Q: The target is UPF0340 protein STH78, from Bacillota: MRAEARAAVGELLEAAGLSPGQVLVVGCSTSEVIGRRIGTAGSEAVAGAILEPLLEATQAAGVHLAVQCCEHLNRALVVERAAAERYDWERVTVVPVPRAGGALAARAMRRLPDAVVVEEIKADAGLDIGLTLIGMHLRRVAVPVRLKTAAIGHARVVAARTRPKLIGGARAVYEMQ

The starting minibinder is: GPEEEAEKIMEDIMEKAEELGLSPDDTLDIILDALAEAGLISEDEIVEVYEALYELGLSPSESLSKALKKIRELIRSN

Predicted starting complex, target first:
């Protein structure tokens, strides 16, 4: 788990080429990592094994980590207050817990410096561990990244980088013909 | 000691799980929760238990048996 998470985020950061201050969003289902429903202690332990390598890698790159909550909190994001202030994201009042927010988000609330919850971001890259639909939080245009690390435990890993939209290219038409 | 306390917890839960007809997966979850609450197993040790179960083709009963073996090994090494 820990080694797989470290490899996956390392591959994504290399492929995405993020600059300091940019944002990486992660979503993780700990039950998908184990391949079944699990208890409280198991879920918290798995969340720790996954979150810690992500924190280390993003901190080393100067990248803000955003951790997606489950659908019970509308897939809101746990972020550092500094990131929310930098990008003018509106904070909301909620504390994610394993039963409402998910284990990874609940742990991120404790682990990120001065953690807050926001409803919307525009992340520059995304790591989806267990089909968590993190694409709703990606800056347009999301570009799939095929990682060598295709799974963490039993969970399928999906990754994306982003690029600016291609508007007004050579084939663009601006007036009715 | 901690080793004897952990064995008692596991034995009591195994006996109760048999009486109630609990699945092996539910039984493991209850054991891990109880050991963690008692401070007898760490988060890293719980991850080691799950990683010992990555082998494909394990039945739920085989997974529980392997998990209990791994838990005993981890507790004895402390």
């Amino acid at each position: 788990m820990r080694a797989e998470a470290r490899a996956a985020v390392g591959e994504l950061l290399e492929a995405a080429g993020l600059s300091p201050g940019q944002v990486l969003v992660v979503g993780c289902s700990t039950s998908e990592v184990i391949g079944r429903r699990i208890g409280t202690a198991g879920s918290e332990a798995v969340a720790g094994a996954i979150l810690e390598p992500l924190l280390e890698a993003t901190q080393a790159a100067g990248v803000h980590l955003a951790v997606q909550c489950c659908e019970h909190l509308n897939r809101a994001l746990v972020v550092e207050r500094a990131a929310a202030e930098r990008y003018d994201w509106e904070r909301v009042t909620v504390v994610p817990v394993p039963r409402a927010g998910g284990a990874l988000a609940a742990r991120a609330m404790r682990r990120l410096p001065d953690a807050v919850v926001v409803e919307e971001i525009k992340a520059d890259a995304g790591l989806d561990i267990g089909l968590t639909l993190i694409g709703m939080h990606l800056r347009r245009v999301a570009v799939p990244v095929r990682l060598k690390t295709a799974a963490i435990g039993h969970a399928r890993v999906v990754a994306a980088r982003t690029r600016p939209k291609l508007i007004g290219g050579a084939r663009a038409v601006y007036e009715m013909q | 000691g901690p080793e004897e306390e952990a064995e008692k917890i596991m034995e009591d839960i195994m006996e109760k799980a048999e009486e109630l007809g609990l699945s092996p997966d539910d039984t493991l979850d209850i054991i891990l929760d109880a050991l963690a609450e008692a401070g007898l197993i760490s988060e890293d040790e719980i991850v080691e238990v799950y990683e010992a179960l990555y082998e494909l083709g394990l039945s739920p009963s085989e997974s529980l048996s392997k998990a209990l073996k791994k838990i005993r090994e981890l507790i004895r090494s402390n």

A: All structures and outcomes here come from computation, so they are predictions rather than measurements.

Q: What does p.Asp33Glu do, in the binder's second helix?

A: Predicted binding is weaker than for the starting design, which remains the reference. Asp33 hydrogen-bonds to the backbone of target Thr40 and Ala41, whereas Glu33 only grazes Ala41. Binder Asp29 also loses its salt bridge to target Arg36, although Asp26 gains one to target Arg37. The extra methylene probably pushes the carboxylate past its backbone partners.

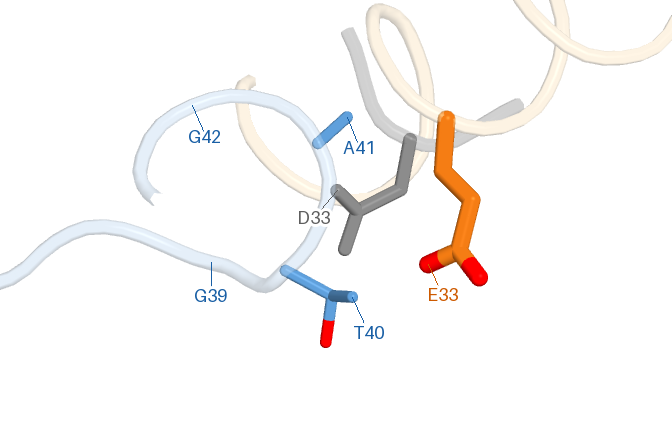
Position 33 in p.Asp33Glu, with the old side chain gray, the new one orange, and target residues, including Thr40 and Ala41, blue. Only one of the repeated predictions is pictured each time, with dashes for its possible hydrogen bonds; only those that persist from model to model count as bonds in the text.

Q: What about p.Tyr50Ala, in the third helix?

A: The modelled interaction gets much weaker. Tyr50 rests against target Ile34, Gly42 and Val46, while alanine makes only glancing contacts. Binder Leu32 and Leu53 pick up contacts with target Ile38 and Arg36, respectively, but these apparently cannot replace a ring covering that nonpolar patch.

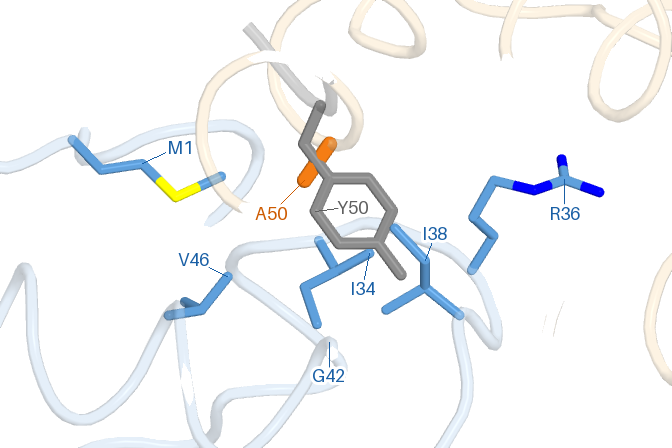
The p.Tyr50Ala site with target Ile34, Ile38, Gly42 and Val46.

Q: How does p.Glu51Ser+p.Tyr54Glu fare, also in the third helix?

A: It is predicted to bind far worse. Glu51 hydrogen-bonds to the backbone of target Met1, which the shorter serine scarcely reaches. Tyr54 lies against target Met1 and Gly153, which glutamate merely brushes. Binder Tyr50 loses contact with target Val46 too. This trial cannot divide the cost between the mutations.

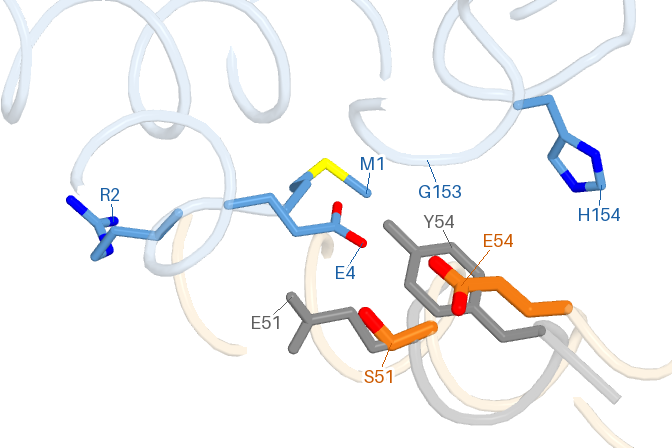
The p.Glu51Ser+p.Tyr54Glu sites with target Met1, Gly153 and His154.

Q: What happens with p.Glu43Val+p.Glu51Trp, along the same helix?

A: Computed binding goes down sharply, and the variant has no reliable placement on the target. In the reference, Glu43 forms a salt bridge with target Arg107 and touches Ala45, while sitting near the like-charged Glu44. Valine cannot make that bridge, and tryptophan lacks the carboxylate that Glu51 offers target Met1. Either loss could matter.

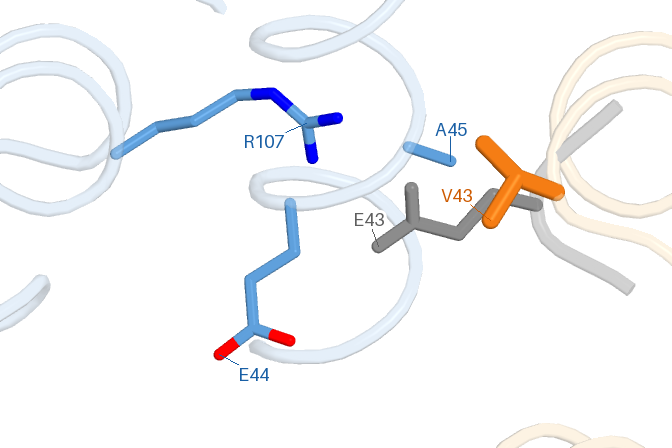
The p.Glu43Val site with target Glu44, Ala45 and Arg107.

Q: And p.Asp29Trp, in the second helix?

A: Predicted binding is greatly reduced. Asp29 pairs with target Arg36 and fits against Ile38 and Gly39 in a target loop. The variant's position is too uncertain to assign new contacts, but a large, neutral ring would remove the charge pairing and might crowd that loop.

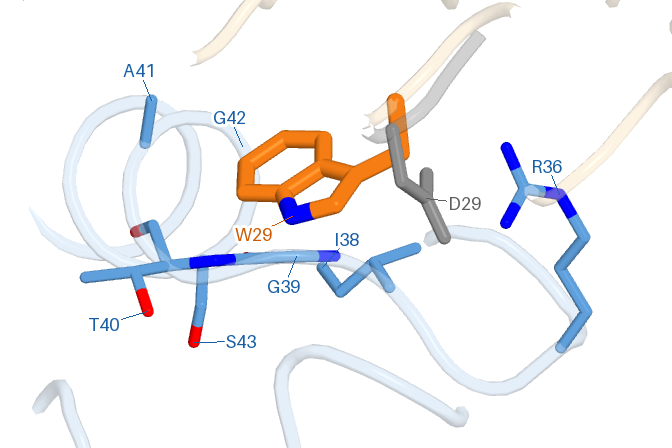
The p.Asp29Trp variant laid onto the earlier design's pose, with target Arg36, Ile38 and Gly39.

Q: What comes of p.Asp29Glu+p.Tyr54Phe?

A: Predicted binding is essentially unchanged, so the reference stays. Glu29 still lies against target Ile38 and Gly39, and its salt bridge moves from Arg36 to Arg37. Phe54 keeps target Met1 and Gly153 and adds Ile34 and His154, while binder Tyr50 loses target Gly42 and Val46. Both mutations may be tolerated because they preserve the chemistry, or their effects may cancel.

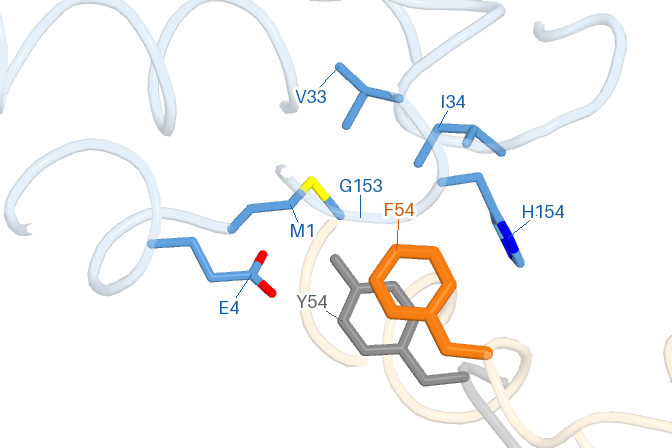
The p.Tyr54Phe site with target Met1, Ile34, Gly153 and His154.

Q: What is the result of p.Tyr50Phe+p.Tyr54Lys?

A: Predicted binding is stronger, and this variant becomes the reference. Phe50 keeps the tyrosine's contacts with target Ile34, Gly42 and Val46. Lys54 gives up target Met1 and Gly153 and only skims His154, so a ring at 54 is dispensable here. Removing a hydroxyl at 50 may suit the nonpolar patch, but the contacts do not explain the gain, and neither mutation can be credited alone.

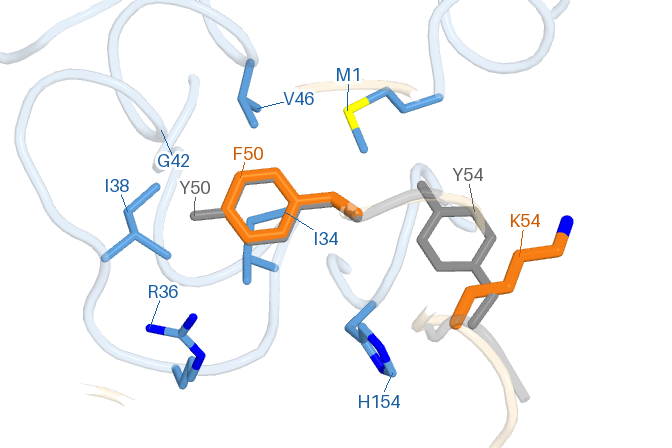
The p.Tyr50Phe+p.Tyr54Lys sites with target Ile34, Gly42, Val46 and His154.

Q: From that reference, what does p.Asp25Glu+p.Phe50Ile do?

A: The modelled interaction becomes far weaker. Asp25, in the second helix, leans on target Arg36 and forms a salt bridge with it, both of which glutamate loses. Ile50 keeps target Ile34 and Gly42 and adds Met1 and Ile38, but loses Val46. Binder Val47 also loses target Met1. A misplaced charge, a branched side chain replacing a flat ring, or both could be responsible.

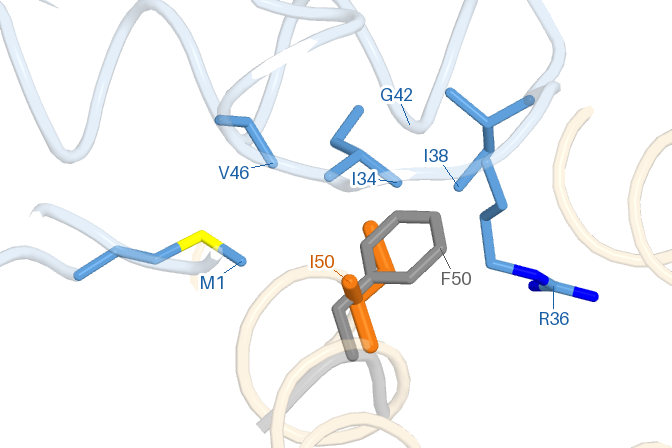
The p.Phe50Ile site with target Met1, Ile34, Ile38, Gly42 and Val46.

Q: How about p.Ile46Phe+p.Leu56Val?

A: Predicted binding drops steeply, leaving no trustworthy arrangement of the complex. Ile46, in the third helix, sits against target Ala41 and Ala45, whereas Leu56, in a binder loop, has no consistent target contact. Phenylalanine may be too bulky for the close fit against those alanines, though an effect of Val56 on the binder's fold cannot be excluded.

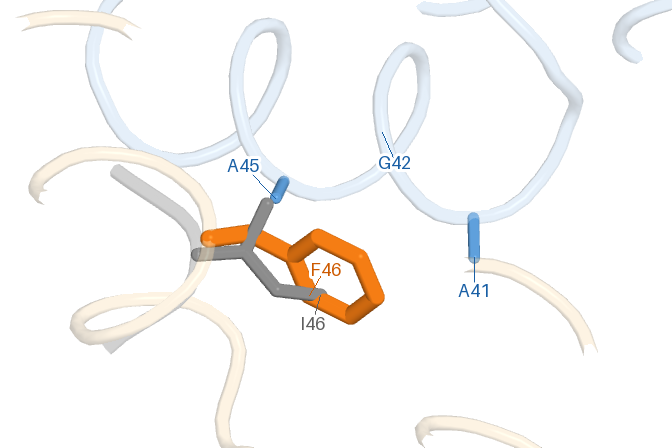
The p.Ile46Phe site with target Ala41, Gly42 and Ala45.

Q: What does p.Leu20Glu do, in the first helix?

A: Computed binding goes up, and the mutation joins Phe50 and Lys54 in the reference. Neither leucine nor glutamate makes a lasting target contact here, so the contacts offer no explanation. An indirect effect on the binder's shape or overall charge is possible.

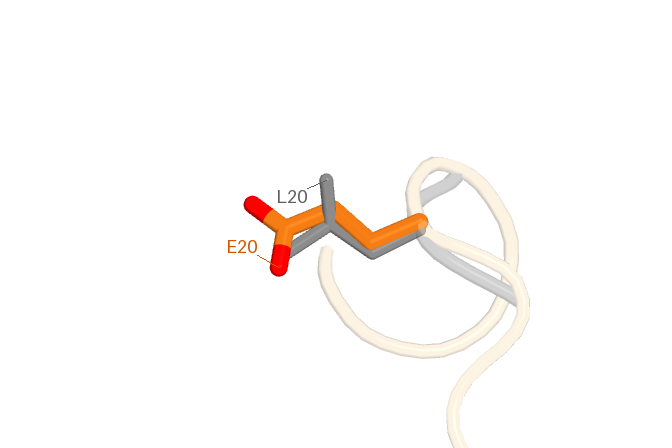
The p.Leu20Glu site, with no target residue near enough to be drawn.

Q: What happens with p.Glu43Tyr?

A: The variant is predicted to bind worse. Tyr43 lies against target Ala41, Glu44 and Ala45 and hydrogen-bonds to Glu44, replacing the like-charge encounter. However, the salt bridge to target Arg107 is gone, and it seems to be worth more than the added packing and hydrogen bond.

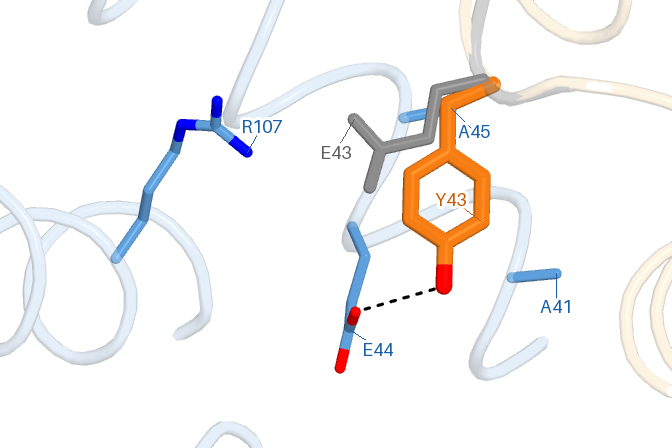
The p.Glu43Tyr site with target Ala41, Glu44, Ala45 and Arg107.

Q: And p.Glu5Lys+p.Phe50Ile?

A: Predicted binding is much weaker. Position 5, in the first helix, has no regular target contact with either side chain. Ile50 again gains target Met1 and Ile38 and loses Val46. Both variants containing Ile50 show large losses, which points to the missing ring, although each carries another mutation.

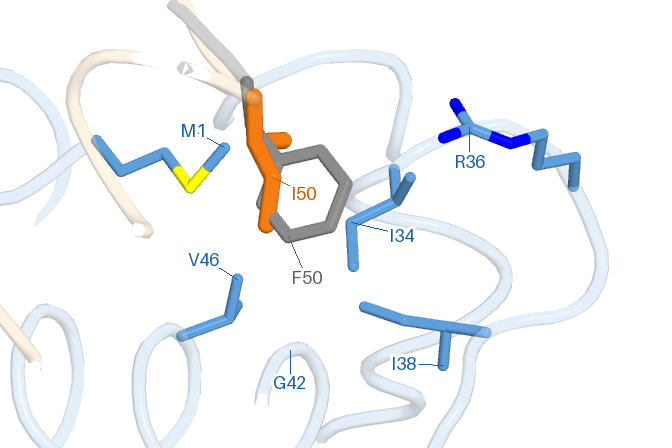
The p.Phe50Ile site with target Ile34, Gly42 and Val46, along with Met1 and Ile38.

Q: How does p.Glu43Phe compare with the reference?

A: Predicted binding is reduced. Phenylalanine covers target Ala41, Glu44 and Ala45 as tyrosine does, without the hydrogen bond. Neither ring keeps the salt bridge to target Arg107, which supports the inference that the charge at 43 is useful despite the nearby target Glu44.

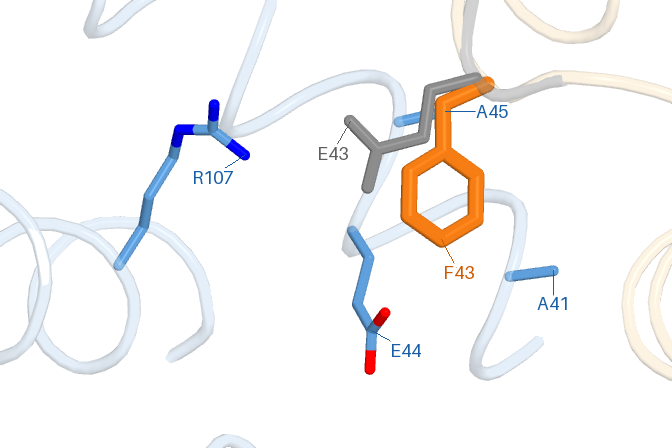
The p.Glu43Phe site with target Ala41, Glu44, Ala45 and Arg107.

Q: What is the effect of p.Asp29Lys+p.Asp33Lys?

A: Computed binding falls a long way, and the binder cannot be placed with confidence. In the reference, Asp29 pairs with target Arg36 and hydrogen-bonds to the Gly39 backbone, while Asp33 engages the backbone of target Thr40 and Ala41. Lysine cannot accept hydrogen bonds from backbone amides, and its positive charge is probably repelled by target Arg36 and Arg37. The individual costs are unknown.

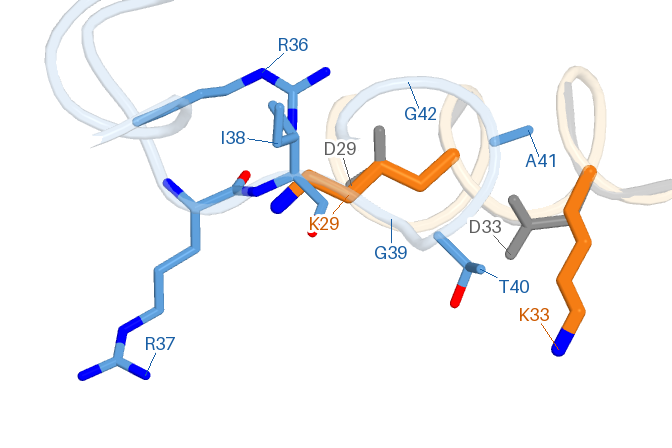
The p.Asp29Lys+p.Asp33Lys variant laid onto the earlier design's pose, with target Arg36, Arg37, Gly39, Thr40 and Ala41.

Q: What about p.Glu51Gln?

A: It is predicted to bind much worse. Glu51 rests on target Met1 and hydrogen-bonds to its backbone, but glutamine hardly makes contact, and binder Phe50 loses target Val46. Since the two side chains are nearly the same size, charge is the likely difference, perhaps through attraction to the amino terminus of the modelled target chain. This also suggests that losing Glu51 contributes to the declines with Ser51 and Trp51.

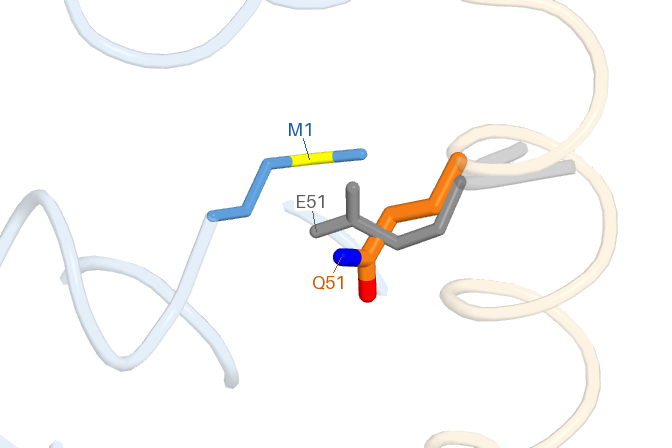
The p.Glu51Gln site with target Met1.

Q: What does p.Leu28Tyr+p.Leu56Asn do?

A: The modelled interaction gets weaker. Leu28, in the second helix, only brushes target Arg36, while tyrosine lies against it and adds a hydrogen bond. Position 56 has no persistent target contact before or after. The contacts therefore do not account for the loss, though replacing either leucine might disturb the binder's own packing.

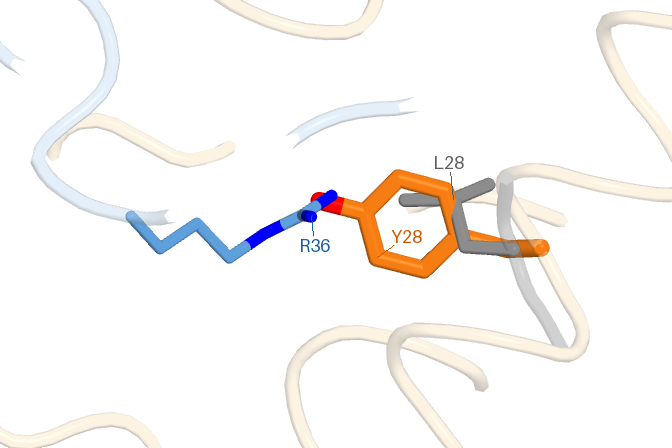
The p.Leu28Tyr site with target Arg36.

Q: Which design is best overall?

A: The one carrying p.Leu20Glu+p.Tyr50Phe+p.Tyr54Lys. Its predicted binding is far stronger than the starting design's, and its interface is modelled with confidence.

Its sequence is: GPEEEAEKIMEDIMEKAEEEGLSPDDTLDIILDALAEAGLISEDEIVEVFEALKELGLSPSESLSKALKKIRELIRSN

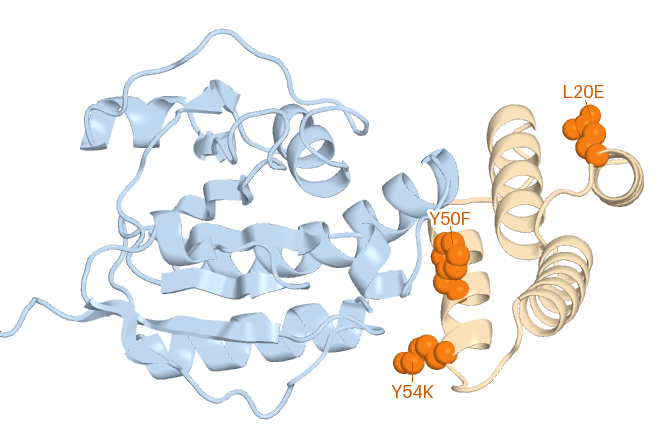
The whole final complex, with the target pale blue, the binder pale orange, and the side chains that differ from the start as orange spheres.

Q: What does this target want from a binder?

A: The predictions favor acidic side chains around a closely fitted nonpolar center. On the binder's second helix, Asp25 and Asp29 meet target Arg36, and Asp29 and Asp33 engage the target backbone from Gly39 to Ala41. Position 33 prefers the short aspartate, while 29 accepts glutamate, at least alongside Phe54.

On the third helix, the predictions favor an aromatic ring at 50 over target Ile34, Gly42 and Val46, with Ile46 and Val47 against the neighboring target alanines. Around them, Glu43 pairs with target Arg107, Glu51 holds target Met1, and Asp44, which no trial varies, pairs with target Arg2. Lys54 and Glu20 belong to the best design, though neither makes a firm target contact.

The predictions argue against neutralizing Glu43 or Glu51, lengthening Asp33, putting tryptophan at 29 or lysines at 29 and 33 together, and removing the ring at 50. Glutamate at 25, phenylalanine at 46 and replacements for Leu56 also look unfavorable, though these appear only alongside other mutations.